How can a small protein grip a surface where acidic side chains lie among exposed hydrophobic ones? Charged groups need partners or water, while nonpolar groups favor being covered. That is the problem posed by this largely helical site on a DUF2742 domain-containing protein from Actinomycetes.

Target sequence: MNRSAEETTYQAVMETRQWLIIDATIDNEVSTEAEEGDPRDVVHLGNSIRKAGWRQNPGWPRDLKGFESWPAPGQETTMTLNAAQWELVLSALVRWSAVSASLGDAESAADAEQDRVIEALIRRQLAEQGWSAA

Starting minibinder, 72 residues in four helices: MITAEEILERDARHRERVGLPPNEFAERVAEAIERSPEAKARFVADYERQRSHLGLPFFKSRLMLRVLEDLR

The predicted pose of the binder on its target:
């Protein structure tokens, strides 16, 4: 009962461009839930994930010029989030991968595949640290 | 046919209506679209395709990210 789930954090290493996909996916999830009045309080949690991304990636640009060269190809980041944050990331990737796949064109199928690749790399690394999905 | 500017305005109005902050990508996308007719056209086409399939485009940030990625 005195679990420190919010204090316990887990790390996943990924390409920084993969984190940008997560960031955009979380924004889609937050936007969708906010439209419905946020019955599961996902907006606050999703915002905390996005803020963690900005804080943990100090090269994140403030202008368009920065985005022309950042992230460098193959650049990696190590993201540290708590269990609840990672659960939202994974569920959003699953949800929005399925939506992308439903669109039927090759570009959307590639987006869906990118989401599945990111989900798998996260699950693998978190499992190595003793995390188990609730 | 909806314009790229109207797509960005609709996103901003949606966020205001539901109490979300402005989309962090939107100002960068607005600037990028001014500089690239190709990026602008792709953004509109992707939006219309998703709108026609899903009703409401849930991928606004993903579409915006794609515009920024195309700059590199």
């Amino acid at each position: 009962m005195n679990r420190s789930a919010e204090e316990t954090t887990y790390q996943a290493v990924m390409e920084t461009r993969q984190w940008l996909i997560i960031d955009a996916t979380i924004d889609n999830e937050v936007s969708t839930e906010a439209e419905e009045g946020d019955p599961r309080d996902v907006v606050h949690l999703g915002n905390s994930i996005r803020k963690a991304g900005w804080r943990q990636n100090p090269g994140w640009p403030r202008d368009l010029k920065g985005f022309e060269s950042w992230p460098a190809p193959g650049q990696e980041t190590t993201m540290t989030l708590n269990a609840a944050q990672w659960e939202l990331v994974l569920s959003a990737l699953v949800r929005w991968s399925a939506v992308s796949a439903s669109l039927g064109d090759a570009e959307s199928a590639a987006d869906a595949e990118q989401d599945r690749v990111i989900e798998a790399l996260i699950r693998r690394q978190l499992a190595e640290q003793g995390w188990s999905a609730a | 046919m909806i314009t790229a500017e109207e797509i960005l305005e609709r996103d901003a109005r949606h966020r205001e209506r539901v109490g979300l902050p402005p989309n962090e990508f939107a100002e960068r996308v607005a600037e990028a679209i001014e500089r690239s007719p190709e990026a602008k056209a792709r953004f509109v086409a992707d939006y219309e395709r998703q709108r026609s399939h899903l009703g409401l485009p849930f991928f606004k940030s993903r579409l915006m990210l794609r515009v920024l990625e195309d700059l590199r």

All structures and binding outcomes here are computational predictions, and none has been measured. Each variant makes one or two replacements in the current lead, the best binder so far.

## Variant 1: positions 25 and 42

Is the variant with F to M at position 25 and R to K at position 42 a stronger or weaker binder than the starting design? Stronger, by prediction, and it becomes the current lead with both replacements.

In helix 2, F25 rests against target F67, whereas M25 has no steady partner. In helix 3, K42 keeps arginine's salt bridge to target E107. Binder E24 also comes near the like-charged target D23. These contacts do not explain the gain, and neither replacement can be credited alone.

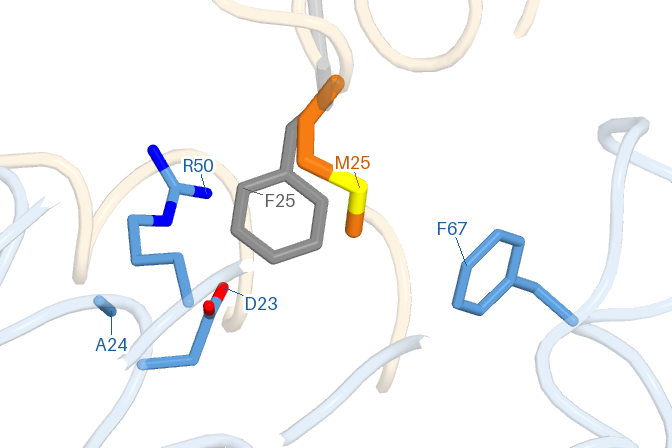
F to M at position 25, with the old side chain gray, the new one orange, and target D23, A24, R50 and F67 blue. These views use one predicted model apiece and draw its polar contacts as dashes; the text counts only contacts that most of the models share.

## Variant 2: position 14

Does H to F at position 14 make a weaker or stronger partner for the target? Apparently neither, as modelled, so the current lead stays.

In helix 1, H14 lies against target S31 and hydrogen-bonds to target E35. Phenylalanine touches both but cannot form that bond. Its added packing may offset the loss.

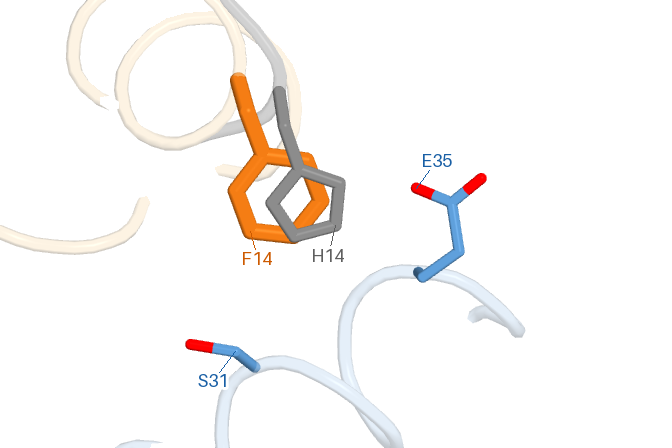
H to F at position 14, beside target S31 and E35.

## Variant 3: positions 32 and 60

Are A to L at position 32 and K to E at position 60 likely to strengthen binding? No, they are predicted to weaken it, and both are dropped.

In helix 2, leucine meets target L64 just as alanine does. In helix 4, K60 grazes target N28, while E60 lies against target W96. The larger leucine may crowd its neighbor, or a carboxylate may sit poorly against an aromatic ring on an acidic target. The pair leaves the cause open.

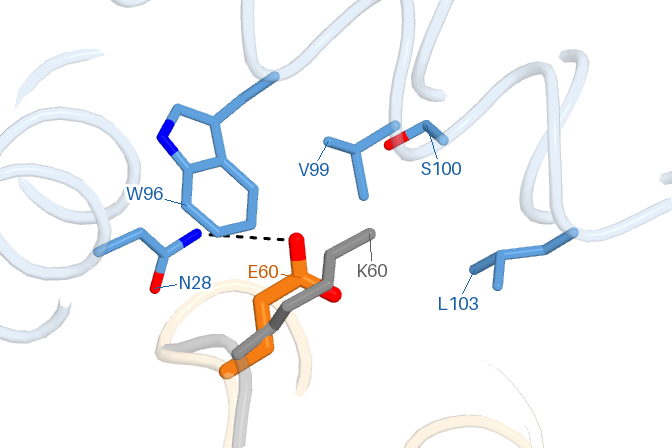
K to E at position 60, with target N28, W96, V99, S100 and L103.

## Variant 4: position 66

What does R to K at position 66 do to the predicted strength of the complex? Nothing notable, and arginine stays.

This helix 4 residue loses its packing against target E107 but keeps the salt bridges to target E107 and D111. Binder H14, F58 and R72 gain contacts elsewhere. Either positive side chain seems to suit this acidic patch.

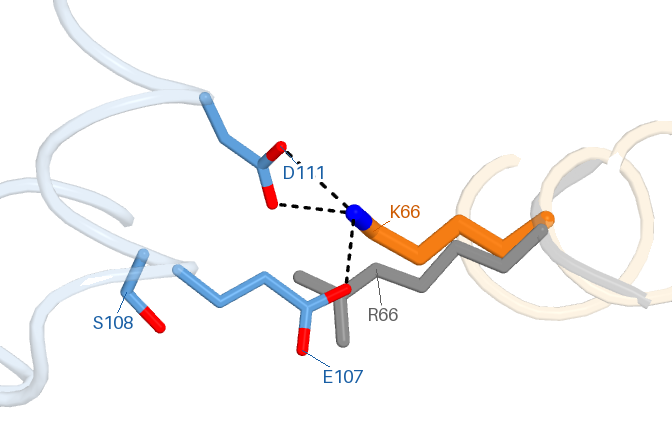
R to K at position 66, with target E107, S108 and D111.

## Variant 5: positions 49 and 54

Is predicted binding better after R to A at position 49 and L to I at position 54, or not? Not better but about unchanged, so neither is kept.

Both lie in helix 3. Alanine gives up the salt bridge to target D105, while isoleucine preserves the hydrophobic contact with target V99 and L103. The bridge may be worth little, as is common where water competes for the charges.

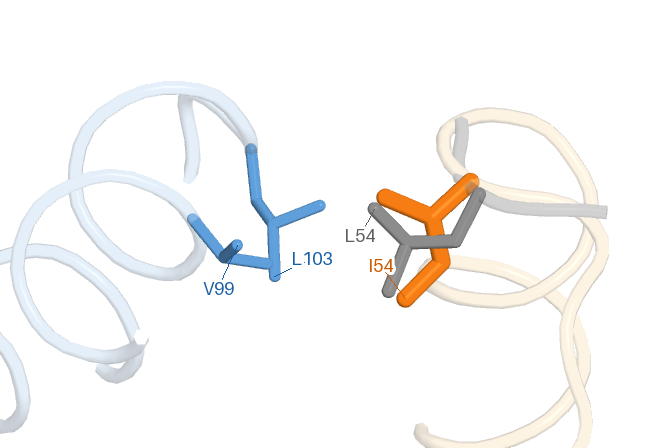
L to I at position 54, beside target V99 and L103.

## Variant 6: position 57

Where does P to I at position 57 leave predicted binding, relative to the current lead? Level with it, and proline stays.

This loop proline has no steady target contact, and isoleucine only brushes target T32. Nearby, binder F59 gains contact with target V99 and S100, but with no evident benefit.

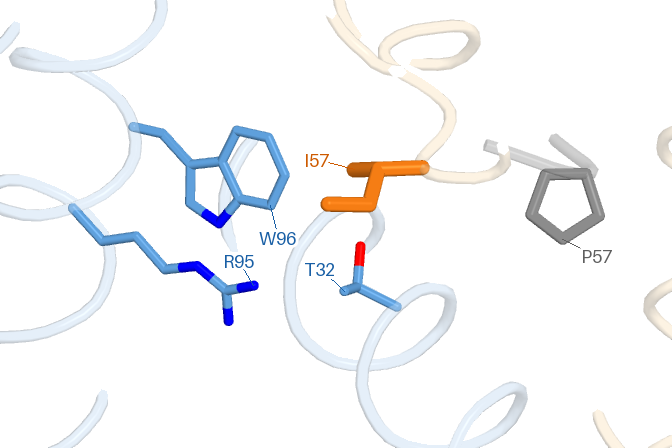
P to I at position 57, with the old binder overlaid on the new pose beside target T32, R95 and W96.

## Variant 7: positions 17 and 68

Is the variant with R to Y at position 17 and L to A at position 68 a stronger or weaker binder than the current lead? Far weaker, by prediction, and it is discarded.

Tyrosine loses helix 1's salt bridge to target E35, and alanine in helix 4 no longer reaches target F67. Other contacts go too, including binder A32 against target L64 and binder R28's hydrogen bond to the backbone of target R62. Removing both a charge pair and a hydrophobic contact plausibly loosens the wider interface, though each replacement's share is unknown.

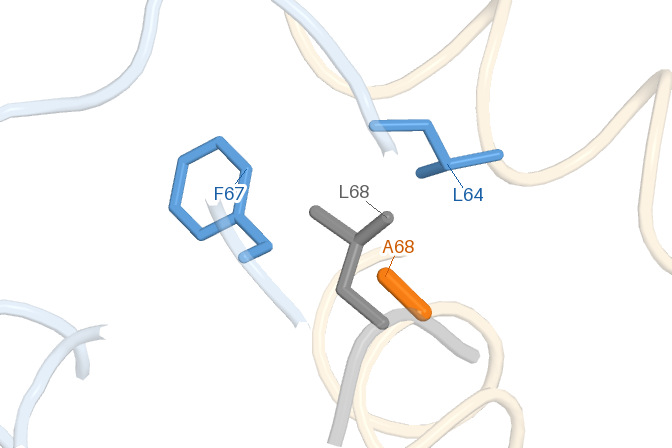
L to A at position 68, with target L64 and F67.

## Variant 8: position 58

Does F to Y at position 58 make a weaker or stronger partner? Apparently neither in the prediction, so phenylalanine remains.

In its loop, F58 skims target N28, S31 and T32, and tyrosine skims only T32. The added hydroxyl finds no steady partner on the target. Binder R49 loses its bridge to target D105, again without a clear cost.

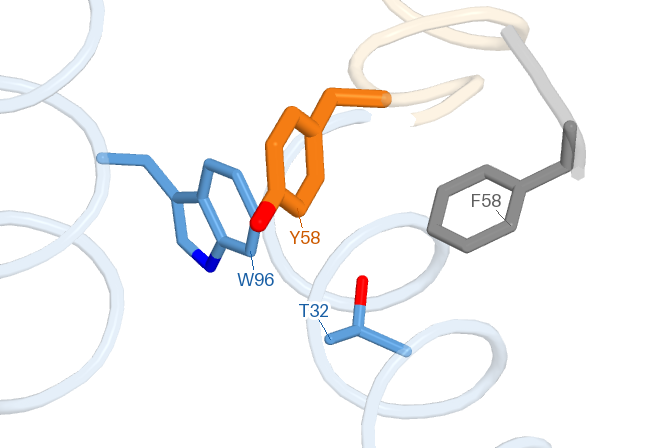
F to Y at position 58, with the old binder overlaid on the new pose beside target T32 and W96.

## Variant 9: position 20

Is L to W at position 20 likely to strengthen binding? No, the prediction is weaker binding, and leucine stays.

Binder L20, in the loop after helix 1, nestles against target V30, S31 and A34. Tryptophan keeps V30 but trades the other two for target G46, N47, R50 and a hydrogen bond to D27. The bulky ring seems to fit leucine's spot poorly, and its new contacts apparently fail to compensate.

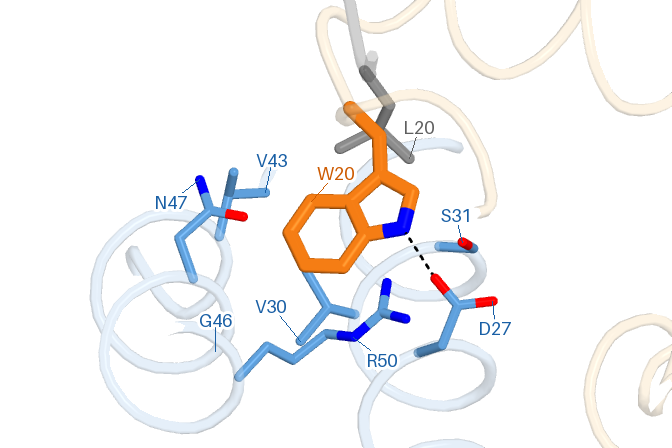
L to W at position 20, with target D27, V30, S31, V43, G46, N47 and R50.

## Variant 10: positions 49 and 59

What do R to L at position 49 and F to Y at position 59 do to the strength of the complex? Nothing notable is predicted, and neither is kept.

Leucine still touches target D105 but cannot pair with its charge, further suggesting that this bridge is dispensable. At loop position 59, either ring makes only glancing contact with target N28.

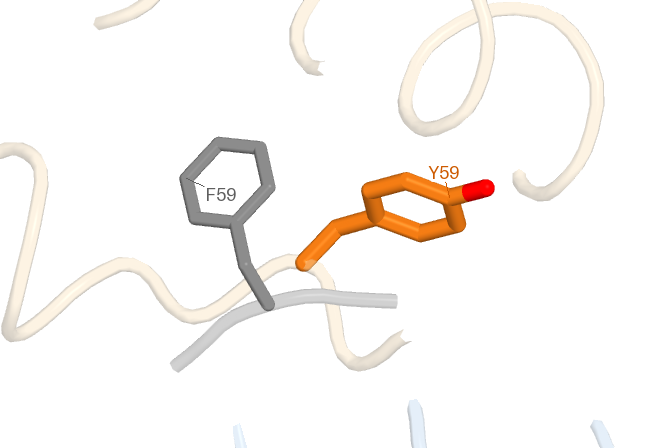
F to Y at position 59, with no target residue close enough to draw.

## Variant 11: position 58

Is binding better after F to G at position 58, or not? Not better; the computed outcome is much the same, and the current lead stands.

Glycine removes the ring and its faint contacts with target N28, S31 and T32. That suggests the ring contributes little to the interface, despite its size.

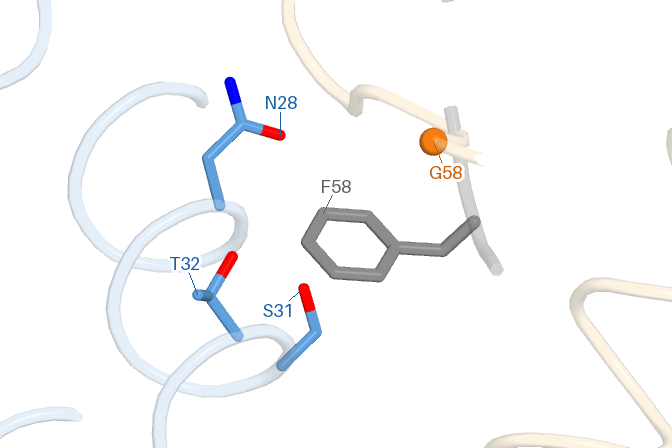
F to G at position 58, with target N28, S31 and T32.

## Variant 12: position 28

Where does the variant with R to I at position 28 stand against the current lead? Ahead in predicted binding, so it becomes the current lead.

In helix 2, R28 lies against target R62, D63, L64 and F67 and hydrogen-bonds to the backbone of that R62. Isoleucine loses the bond but keeps those neighbors, and binder H14 gains packing against target E35. A compact nonpolar side chain probably suits target L64 and F67 better, and it avoids placing a positive charge beside target R62.

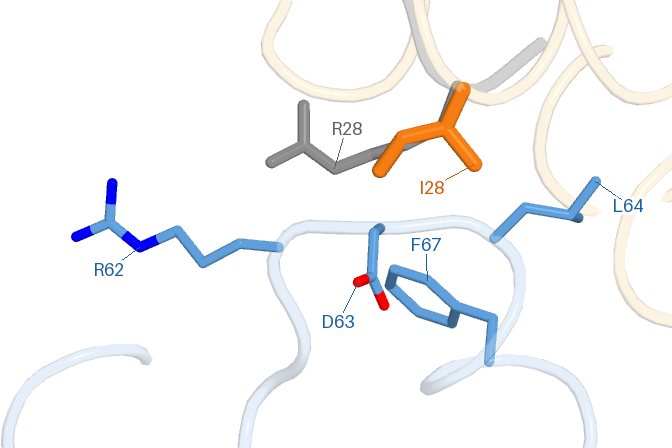
R to I at position 28, with target R62, D63, L64 and F67.

## Variant 13: positions 23 and 59

Do N to Y at position 23 and F to P at position 59 give a stronger or weaker binder? Neither; it is predicted to be on par with the current lead, which stays.

Both are loop positions. N23 just reaches target D27, whereas tyrosine settles against target D27 and R50. Proline keeps phenylalanine's contacts with target N28 and W96. Binder R62 exchanges its salt bridge to target D111 for a hydrogen bond to target T25, so gains and losses may cancel.

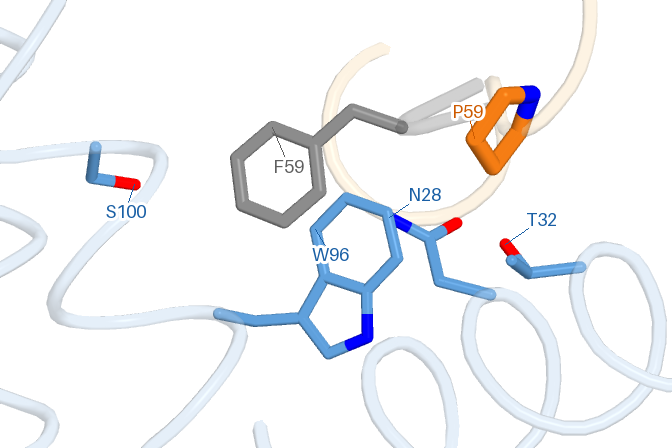
F to P at position 59, with target N28, T32, W96 and S100.

## Variant 14: position 50

Does Q to E at position 50 make a weaker or stronger partner? Apparently neither, as computed, and glutamine is retained.

These similarly shaped side chains both lean on target L103 from helix 3. The contact seems to depend little on whether the tip is neutral or charged.

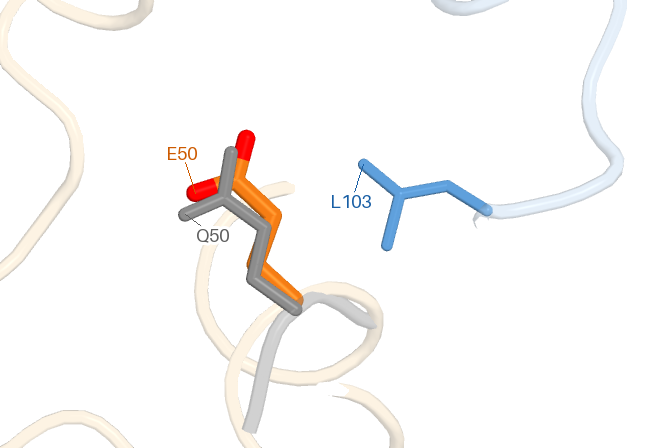
Q to E at position 50, beside target L103.

## Variant 15: position 20

Is L to T at position 20 likely to strengthen binding? No, it is expected to weaken it and is not kept.

Leucine's packing against target V30, S31 and A34 gives way to marginal contact with target V30, A34 and V43, although binder P21 gains target N47. Threonine is probably too short and polar. Together with the tryptophan result, this points to a medium-sized hydrophobic side chain.

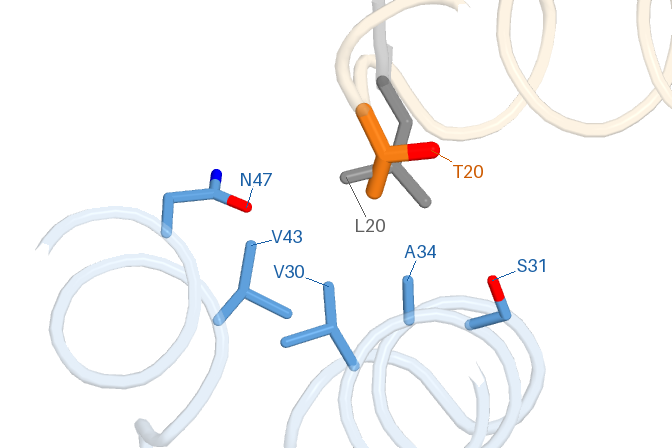
L to T at position 20, with target V30, S31, A34, V43 and N47.

## Variant 16: positions 42 and 58

What do K to G at position 42 and F to R at position 58 do to the complex? They weaken it in the prediction, so both are dropped.

Glycine loses the salt bridge to target E107 and may destabilize helix 3. Arginine replaces light contact with target N28 and W96 by a bridge to target E35. Position 58's tolerance so far makes G42 the likelier cause, but this variant does not isolate it.

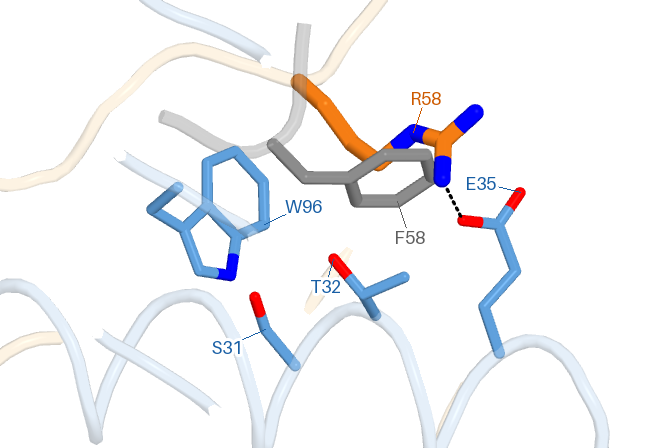
F to R at position 58, with target S31, T32, E35 and W96.

## Variant 17: position 69

Is binding better after E to R at position 69, or not? It is about unchanged in the model, and glutamate stays.

Reversing this helix 4 charge swaps a salt bridge with target R17 for bridges with target E107 and D111. Those acids already have binder partners in the current lead, which may be why another cation adds little.

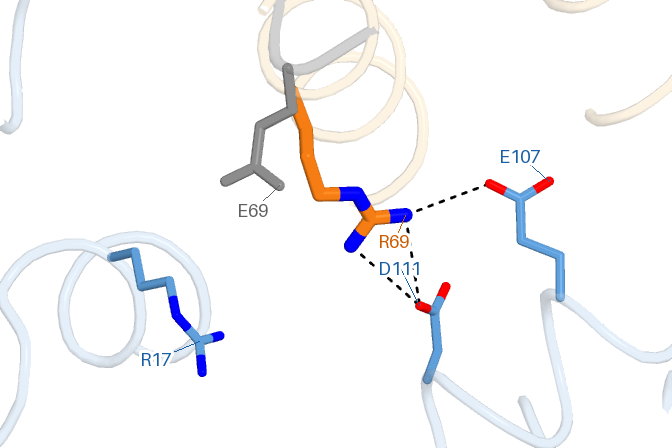
E to R at position 69, with target R17, E107 and D111.

## Variant 18: position 68

Where does L to T at position 68 leave the binder, relative to the current lead? Behind in predicted binding, so leucine is retained.

Threonine still touches target F67, and binder M25 now does too, so the contacts alone do not explain the drop. A smaller, polar side chain probably covers the ring less well, and threonine also favors helices less than leucine does. This fits the earlier loss in the variant containing A68.

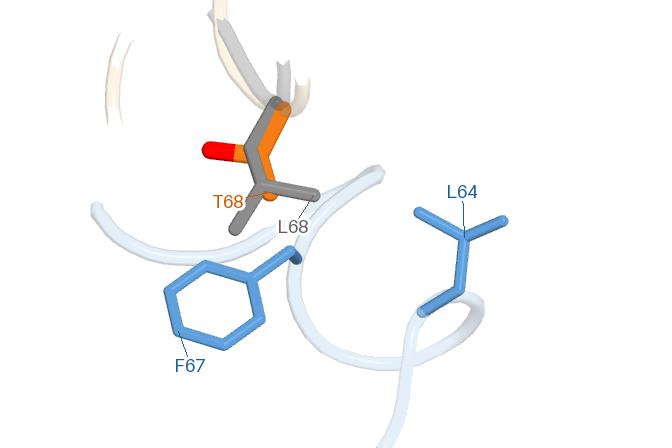
L to T at position 68, with target L64 and F67.

## Variant 19: position 58

With I28 now in place, does F to G at position 58 give a stronger or weaker binder? Neither; it is predicted to be about on par, and is not adopted.

F58 lightly touches target N28 and W96, while glycine grazes target D27, N28, S31 and T32. Binder R62 shifts its contacts toward target T25. The ring again appears dispensable.

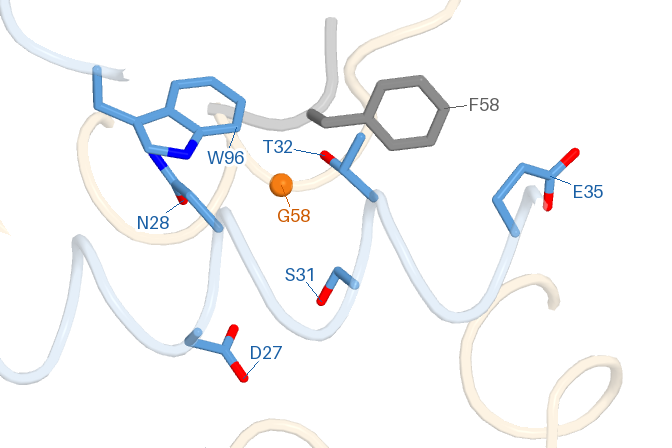
F to G at position 58, with target D27, N28, S31, T32, E35 and W96.

## What the predictions favor

The best design overall is variant 12, carrying F to M at position 25, R to I at position 28 and R to K at position 42. It is predicted to bind far better than the starting design, and its interface is modelled with confidence.

Final sequence: MITAEEILERDARHRERVGLPPNEMAEIVAEAIERSPEAKAKFVADYERQRSHLGLPFFKSRLMLRVLEDLR

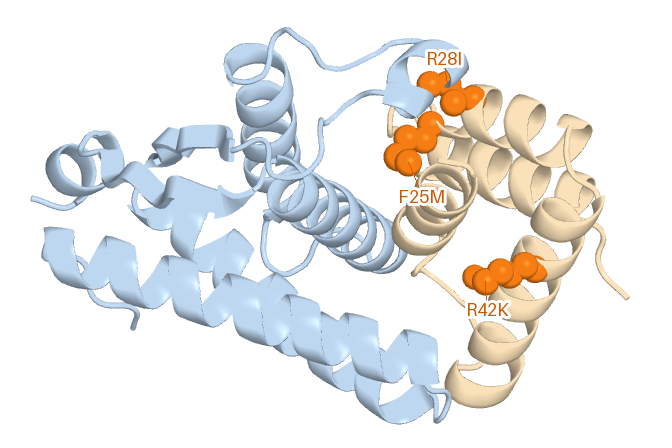
The final complex, with the target pale blue, the binder pale orange and the side chains that differ from the start as orange spheres.

The predictions favor well-sized aliphatic side chains at two patches: binder L20 against target V30, S31 and A34, and binder I28 and L68 around target F67, with I28 also covering target L64. Positive residues meet the target's acids, with binder K42, R62 and R66 facing the cluster of E107, D111 and D115, and binder R15 and R17 pairing with D27 and E35. The individual worth of these bridges is less certain, though lysine serves as well as arginine at position 66.

Binder positions 14, 49, 50, 54, 57 to 59 and 69 accept some change without gain. The predictions argue against a very bulky or small polar residue at position 20 and against threonine at 68, and they prefer isoleucine to arginine at 28. They also disfavor the binder combinations Y17 with A68, L32 with E60, and G42 with R58. Overall, they favor a close hydrophobic fit with the surrounding charge pairs preserved, and give little reward for simply adding contacts.